Student: The target is a UPF0033 domain-containing protein from Gammaproteobacteria, and the site spans two helical stretches and nearby loops. The binder is a nanobody, numbered sequentially along its chain.

Target: MSHQTLDMSGHNCPMPILKTKQALTAMNAKDTIEVICTDKGSTKDFIAFCNQTGNALISHSDQDNHFIFHIEKS

Starting nanobody: QVQLVESGGGLVQAGASLRLSCAASGSFDPDDIASVGWYRQAPGKQRELVAAIIVFIDVINYADSVKGRFTISRDRAKNMVYLQMNSLKPEDTAVYYCNFIEEIEDELYDSWGQGTQVTVSS

Tutor: Every structure and outcome here is a model's prediction, and real binding may differ. The target offers a largely nonpolar patch of Cys13, Pro14, Ile17, Leu18 and Phe49, along with polar residues such as Lys21, Gln22, Lys40, Lys44 and Asp45. All three of the nanobody's binding loops, the CDRs, reach it.

Student: What comes of the first step, Val59 to Thr in CDR2?

Tutor: The prediction hardly moves, so the starting design remains our baseline, the best design so far. Threonine resembles valine in shape and still rests against target Lys44, adding a hydrogen bond to target Asp45. Meanwhile binder Ile57 leaves target Ala48, which may offset that bond.

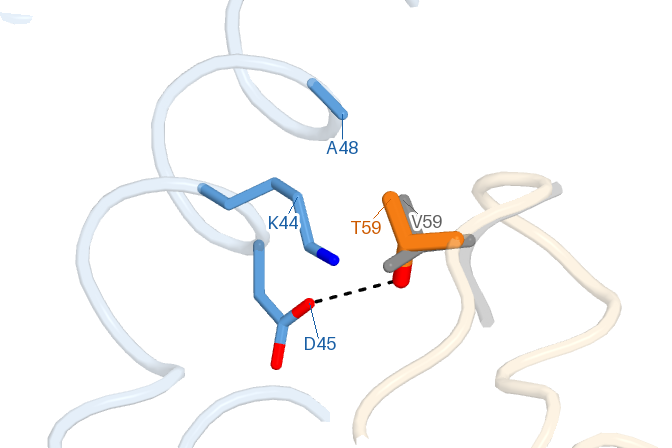
Val59 to Thr, with the old side chain gray, the new one orange, and target Lys44, Asp45 and Ala48 blue. Dashes in these pictures mark polar contacts in a single prediction; the text follows the consensus of the predictions, so the two can differ.

Student: How about Phe56 to Asp and Ile57 to Val in CDR2, with Glu107 to Arg in CDR3?

Tutor: That is a predicted loss. Phenylalanine lies against target Ile17, Leu18, Lys21 and Phe49, whereas aspartate only forms a salt bridge to Lys21. Valine trades the target's Asp45, Ala48 and Gln52 for Lys21 and Thr53, and arginine finds no stable partner. Reduced nonpolar coverage is a plausible cause, though no replacement is isolated.

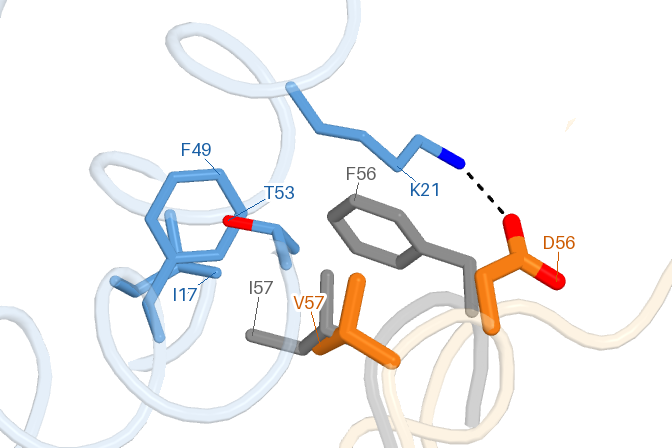
Ile57 to Val and Phe56 to Asp near target Ile17, Lys21, Phe49 and Thr53, with the old binder laid onto the new pose.

Student: And Ile54 to Pro in CDR2, with Glu103 to Gln and Leu108 to Arg in CDR3?

Tutor: A large loss is predicted, with no reliable placement of the binder. In the baseline, the isoleucine and leucine cover nonpolar target surface, and the glutamate pairs with target Lys21. Proline may distort the loop, glutamine lacks the charge, and arginine could repel the target's lysines.

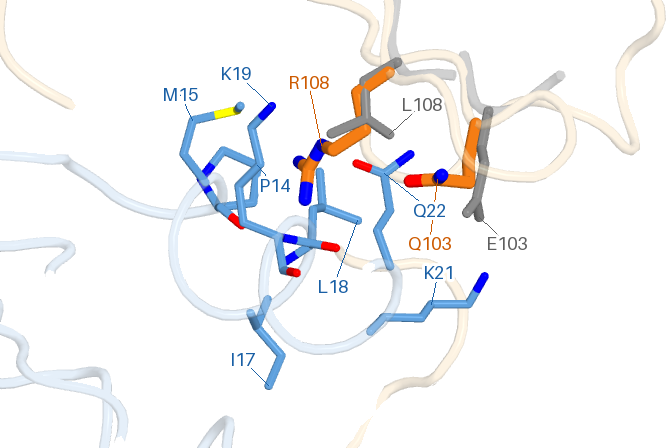
Leu108 to Arg and Glu103 to Gln, laid onto the earlier pose near target Leu18, Lys19, Lys21 and Gln22.

Student: What does Ala34 to Leu do in CDR1?

Tutor: It brings a predicted gain and joins the baseline. Alanine only grazes target Leu18, while leucine reaches both that residue and target Lys21. Lysine has a hydrocarbon stem beneath its charge, so the longer side chain probably buries nonpolar surface on both.

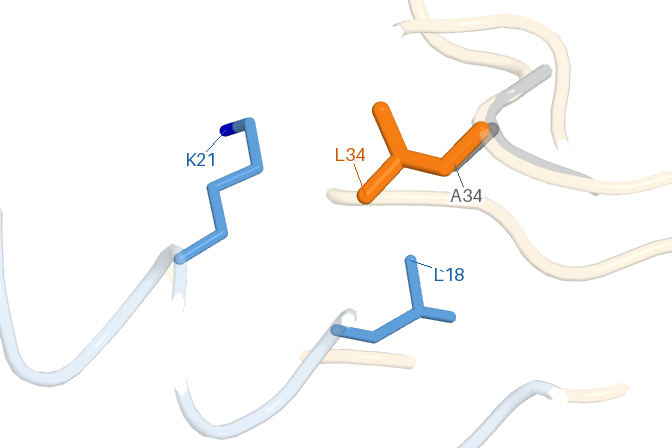
Ala34 to Leu beside target Leu18 and Lys21.

Student: What about Asp106 to Gly in CDR3?

Tutor: The predicted result is level, and the baseline keeps aspartate. This position's hydrogen bond to target Gln22 comes from the backbone, which glycine also supplies.

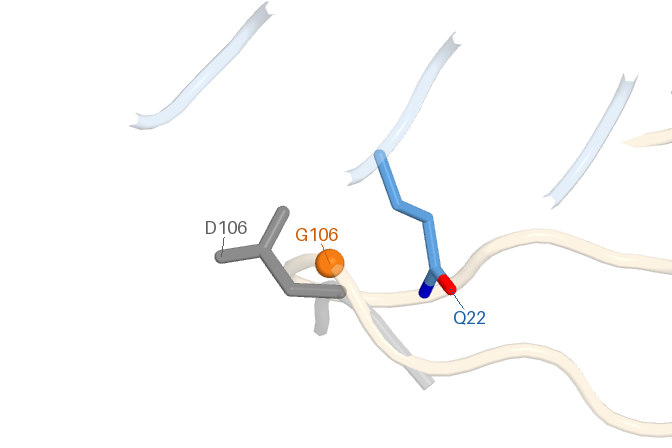
Asp106 to Gly beside target Gln22.

Student: Suppose one step combines Ser35 to Val in CDR1, Val59 to Thr and Leu108 to Phe?

Tutor: Together they give a predicted gain, and all three are carried forward. Valine keeps serine's contact with target Pro14 and adds Leu18. Threonine again bonds to target Asp45, and phenylalanine covers target Leu18 and Gln22 while leaving Lys19. Hydrogen bonds from binder Tyr39 to target Cys13 and binder Asn61 to target Lys44 disappear. Better packing around target Leu18 may outweigh them, but the credit cannot be divided.

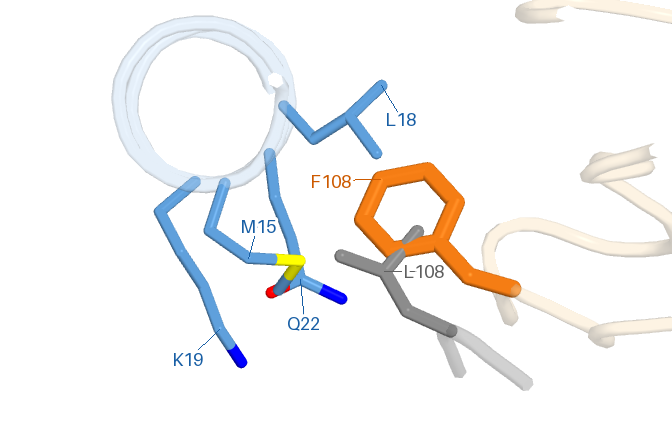
Leu108 to Phe among target Met15, Leu18, Lys19 and Gln22.

Student: How does Phe56 to Trp fare?

Tutor: It comes out as a predicted loss. Tryptophan retains the target's Ile17, Lys21 and Phe49 but no longer meets Leu18. The larger ring system may simply fit this space less well.

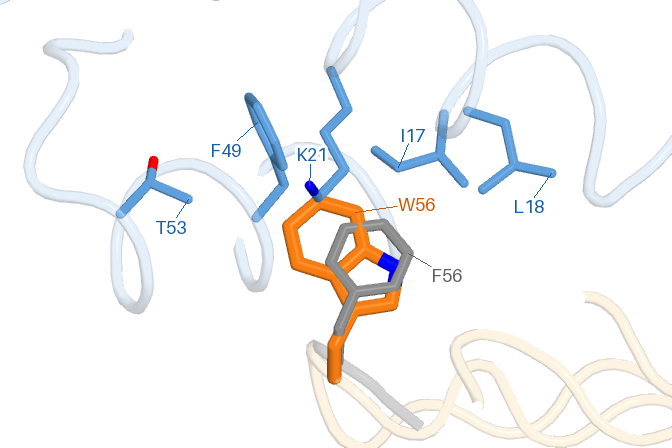
Phe56 to Trp among target Ile17, Leu18, Lys21 and Phe49.

Student: And Ala52 to Leu, in CDR2?

Tutor: A gain is predicted, making this the new baseline. Alanine scarcely reaches target Cys13, whereas leucine settles against both Cys13 and Pro14, probably filling spare room beside that loop. Binder Ile57 also gains packing against target Gln52. The gain comes despite binder Leu49, Phe56 and Thr59 losing target Cys13, Leu18 and Lys44 respectively, and binder Lys67 approaching the similarly charged target Lys40.

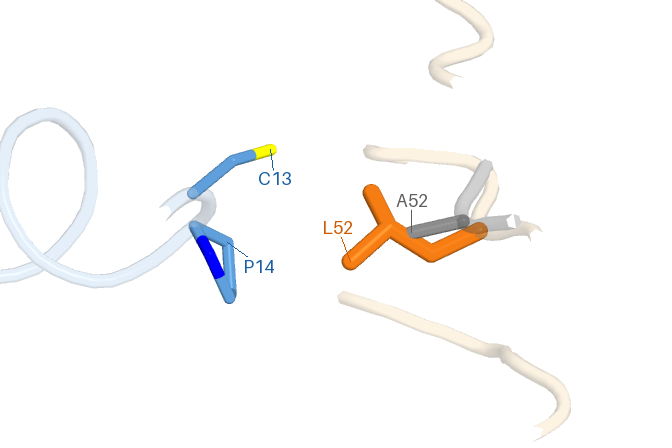
Ala52 to Leu beside target Cys13 and Pro14.

Student: What happens with Phe108 to Tyr?

Tutor: Neither gain nor loss is predicted, so phenylalanine stays. Both rings cover target Leu18 and Gln22, and tyrosine adds a hydrogen bond to that leucine's backbone. A hydroxyl must give up water to make such a bond, which may cancel the benefit.

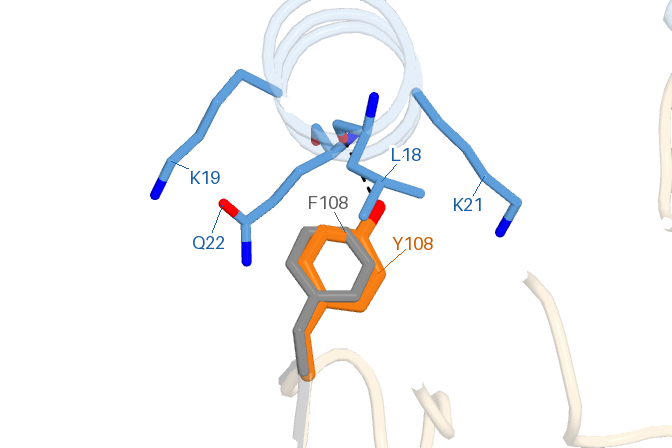
Phe108 to Tyr near target Leu18, Lys19, Lys21 and Gln22.

Student: What of Val35 to Met, Asp106 to Asn and Phe108 to Ile together?

Tutor: The predicted loss is large. Methionine and isoleucine keep their predecessors' partners, but asparagine loses the backbone bond to target Gln22. Binder Leu34, Leu52 and Ile54 also come away from target Leu18, Cys13 and Pro14 respectively. Perhaps the altered shapes keep neighbors from seating closely.

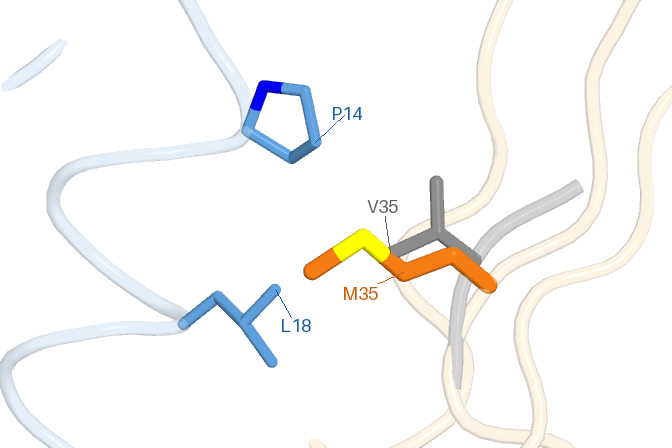
Val35 to Met beside target Pro14 and Leu18.

Student: Within CDR2, what about Ile57 to Tyr, Thr59 to Asn and Asn61 to Arg?

Tutor: This too is a large predicted loss. Arginine forms salt bridges with target Asp39 and Asp45, yet tyrosine loses isoleucine's contact with that Asp45, and the new asparagine loses threonine's bond to it. Binder Ile60 drops its backbone bond to target Lys44, and binder Asp64 its salt bridge to target Lys40. The added bulk may disrupt more than the new charge pairs repay.

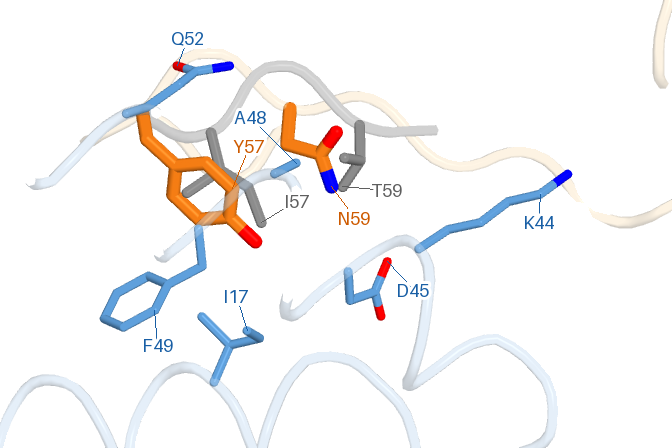
Ile57 to Tyr and Thr59 to Asn near target Ile17, Asp45, Ala48, Phe49 and Gln52.

Student: How does Phe56 to Tyr compare with the baseline?

Tutor: The prediction is a loss. The ring keeps target Lys21 and Phe49 but exchanges Ile17 for Thr53. Taken with tryptophan's result, this suggests a spot suited to a nonpolar ring of phenylalanine's size.

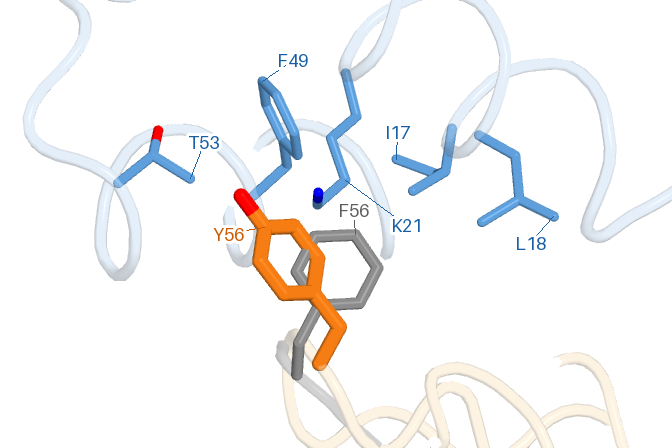
Phe56 to Tyr among target Ile17, Lys21, Phe49 and Thr53.

Student: And Ile54 to Thr?

Tutor: That replacement also gives a predicted loss. Isoleucine presses against target Pro14 and Ile17, which the smaller, more polar threonine merely brushes. This position appears to need nonpolar reach.

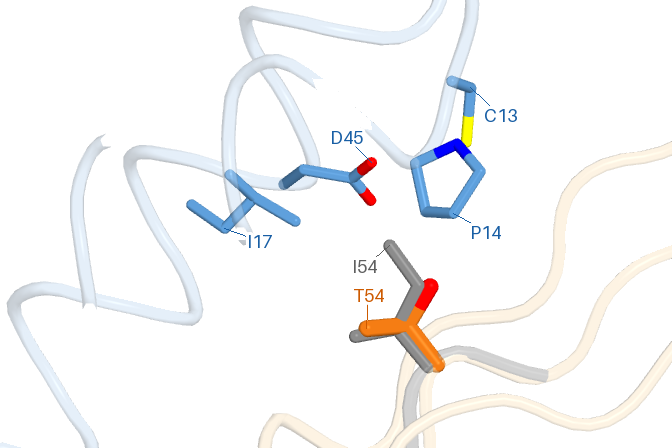
Ile54 to Thr near target Cys13, Pro14, Ile17 and Asp45.

Student: What follows from Leu52 to Val, Ile54 to Leu and Ile57 to Met?

Tutor: They add up to a predicted loss. Valine largely withdraws from target Cys13 and Pro14, and leucine misses target Ile17, while methionine keeps isoleucine's partners. Binder Thr59 also loses its bond to target Asp45. All three remain nonpolar, so length and branching seem to matter too.

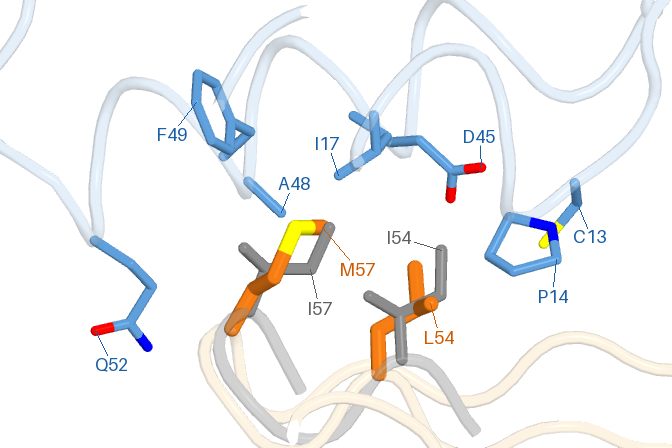
Ile57 to Met and Ile54 to Leu near target Pro14, Ile17, Asp45 and Phe49.

Student: What does Ile60 to Leu do in CDR2?

Tutor: It leaves the prediction about even and is not kept. Either residue bonds to target Lys44 through its backbone, so the side chain probably matters little.

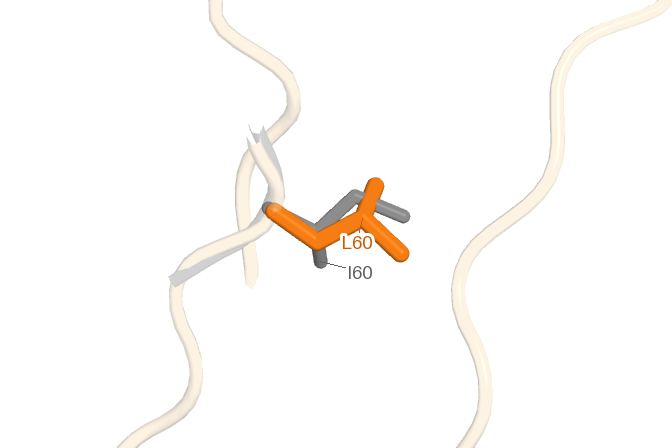
Ile60 to Leu, with no target residue close enough to be drawn.

Student: And Asp106 to Gly, now on the current baseline?

Tutor: Again no real change is predicted, and aspartate stays. The backbone bond to target Gln22 survives. Binder Lys67 moves away from target Lys40 without evident benefit, suggesting that their repulsion is minor.

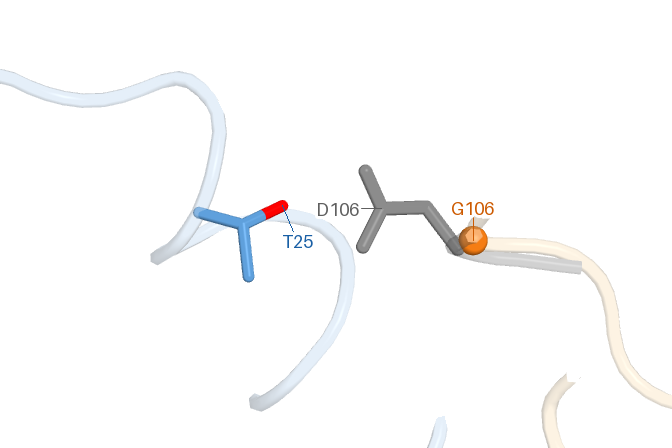
Asp106 to Gly beside target Thr25.

Student: What about Ile54 to Met, Ile57 to Gly and Asn61 to Leu?

Tutor: That step brings a large predicted loss, and the pose is too uncertain to read new contacts. Glycine removes a side chain that spans target Ile17, Asp45, Ala48, Phe49 and Gln52. Leucine cannot reproduce asparagine's hydrogen bond to target Asp45, and methionine reshapes the surface facing target Pro14. Any of these could contribute.

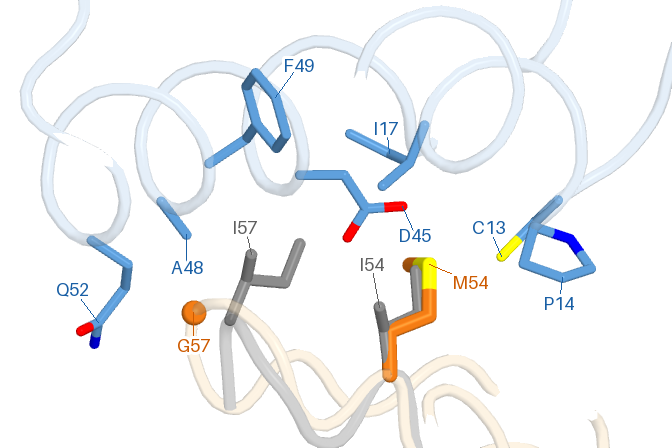
Ile54 to Met and Ile57 to Gly, laid onto the earlier pose near target Pro14, Ile17, Asp45 and Phe49.

Student: Which design is best overall?

Tutor: The one carrying Ala34 to Leu, Ser35 to Val, Ala52 to Leu, Val59 to Thr and Leu108 to Phe. It shows a large predicted gain over the start, with a confidently modelled interface.

Final nanobody: QVQLVESGGGLVQAGASLRLSCAASGSFDPDDILVVGWYRQAPGKQRELVALIIVFIDTINYADSVKGRFTISRDRAKNMVYLQMNSLKPEDTAVYYCNFIEEIEDEFYDSWGQGTQVTVSS

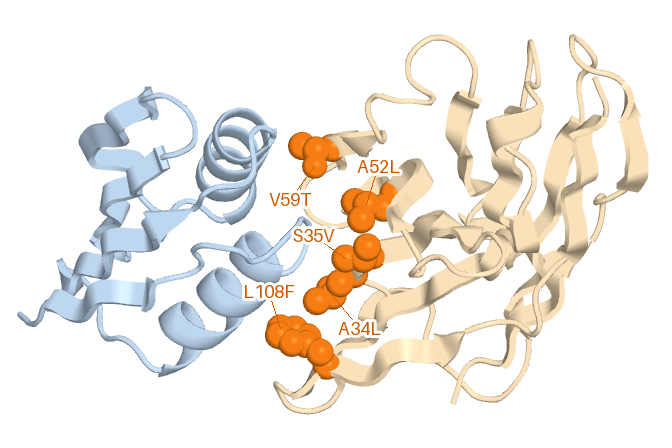
The whole final complex, with the target pale blue, the binder pale orange, and side chains that differ from the start as orange spheres.

Student: So what does this target want from a binder?

Tutor: The predictions favor closely fitted nonpolar side chains over the target's Cys13, Pro14, Ile17, Leu18 and Phe49. On the binder, single replacements support Leu34, Leu52, Ile54 and Phe56, while support for Val35, Ile57 and an aromatic ring at 108 comes from combined steps. Around that core, binder Thr59 and Asn61 hydrogen-bond to target Asp45, and binder Glu103 and Asp64 pair with target Lys21 and Lys40. Binder positions 60 and 106 act through the backbone and tolerate the single replacements tried.

The predictions argue against smaller or more polar side chains in the core, against enlarging the ring at binder position 56, and against adding hydrogen bonds or salt bridges at the expense of the existing fit.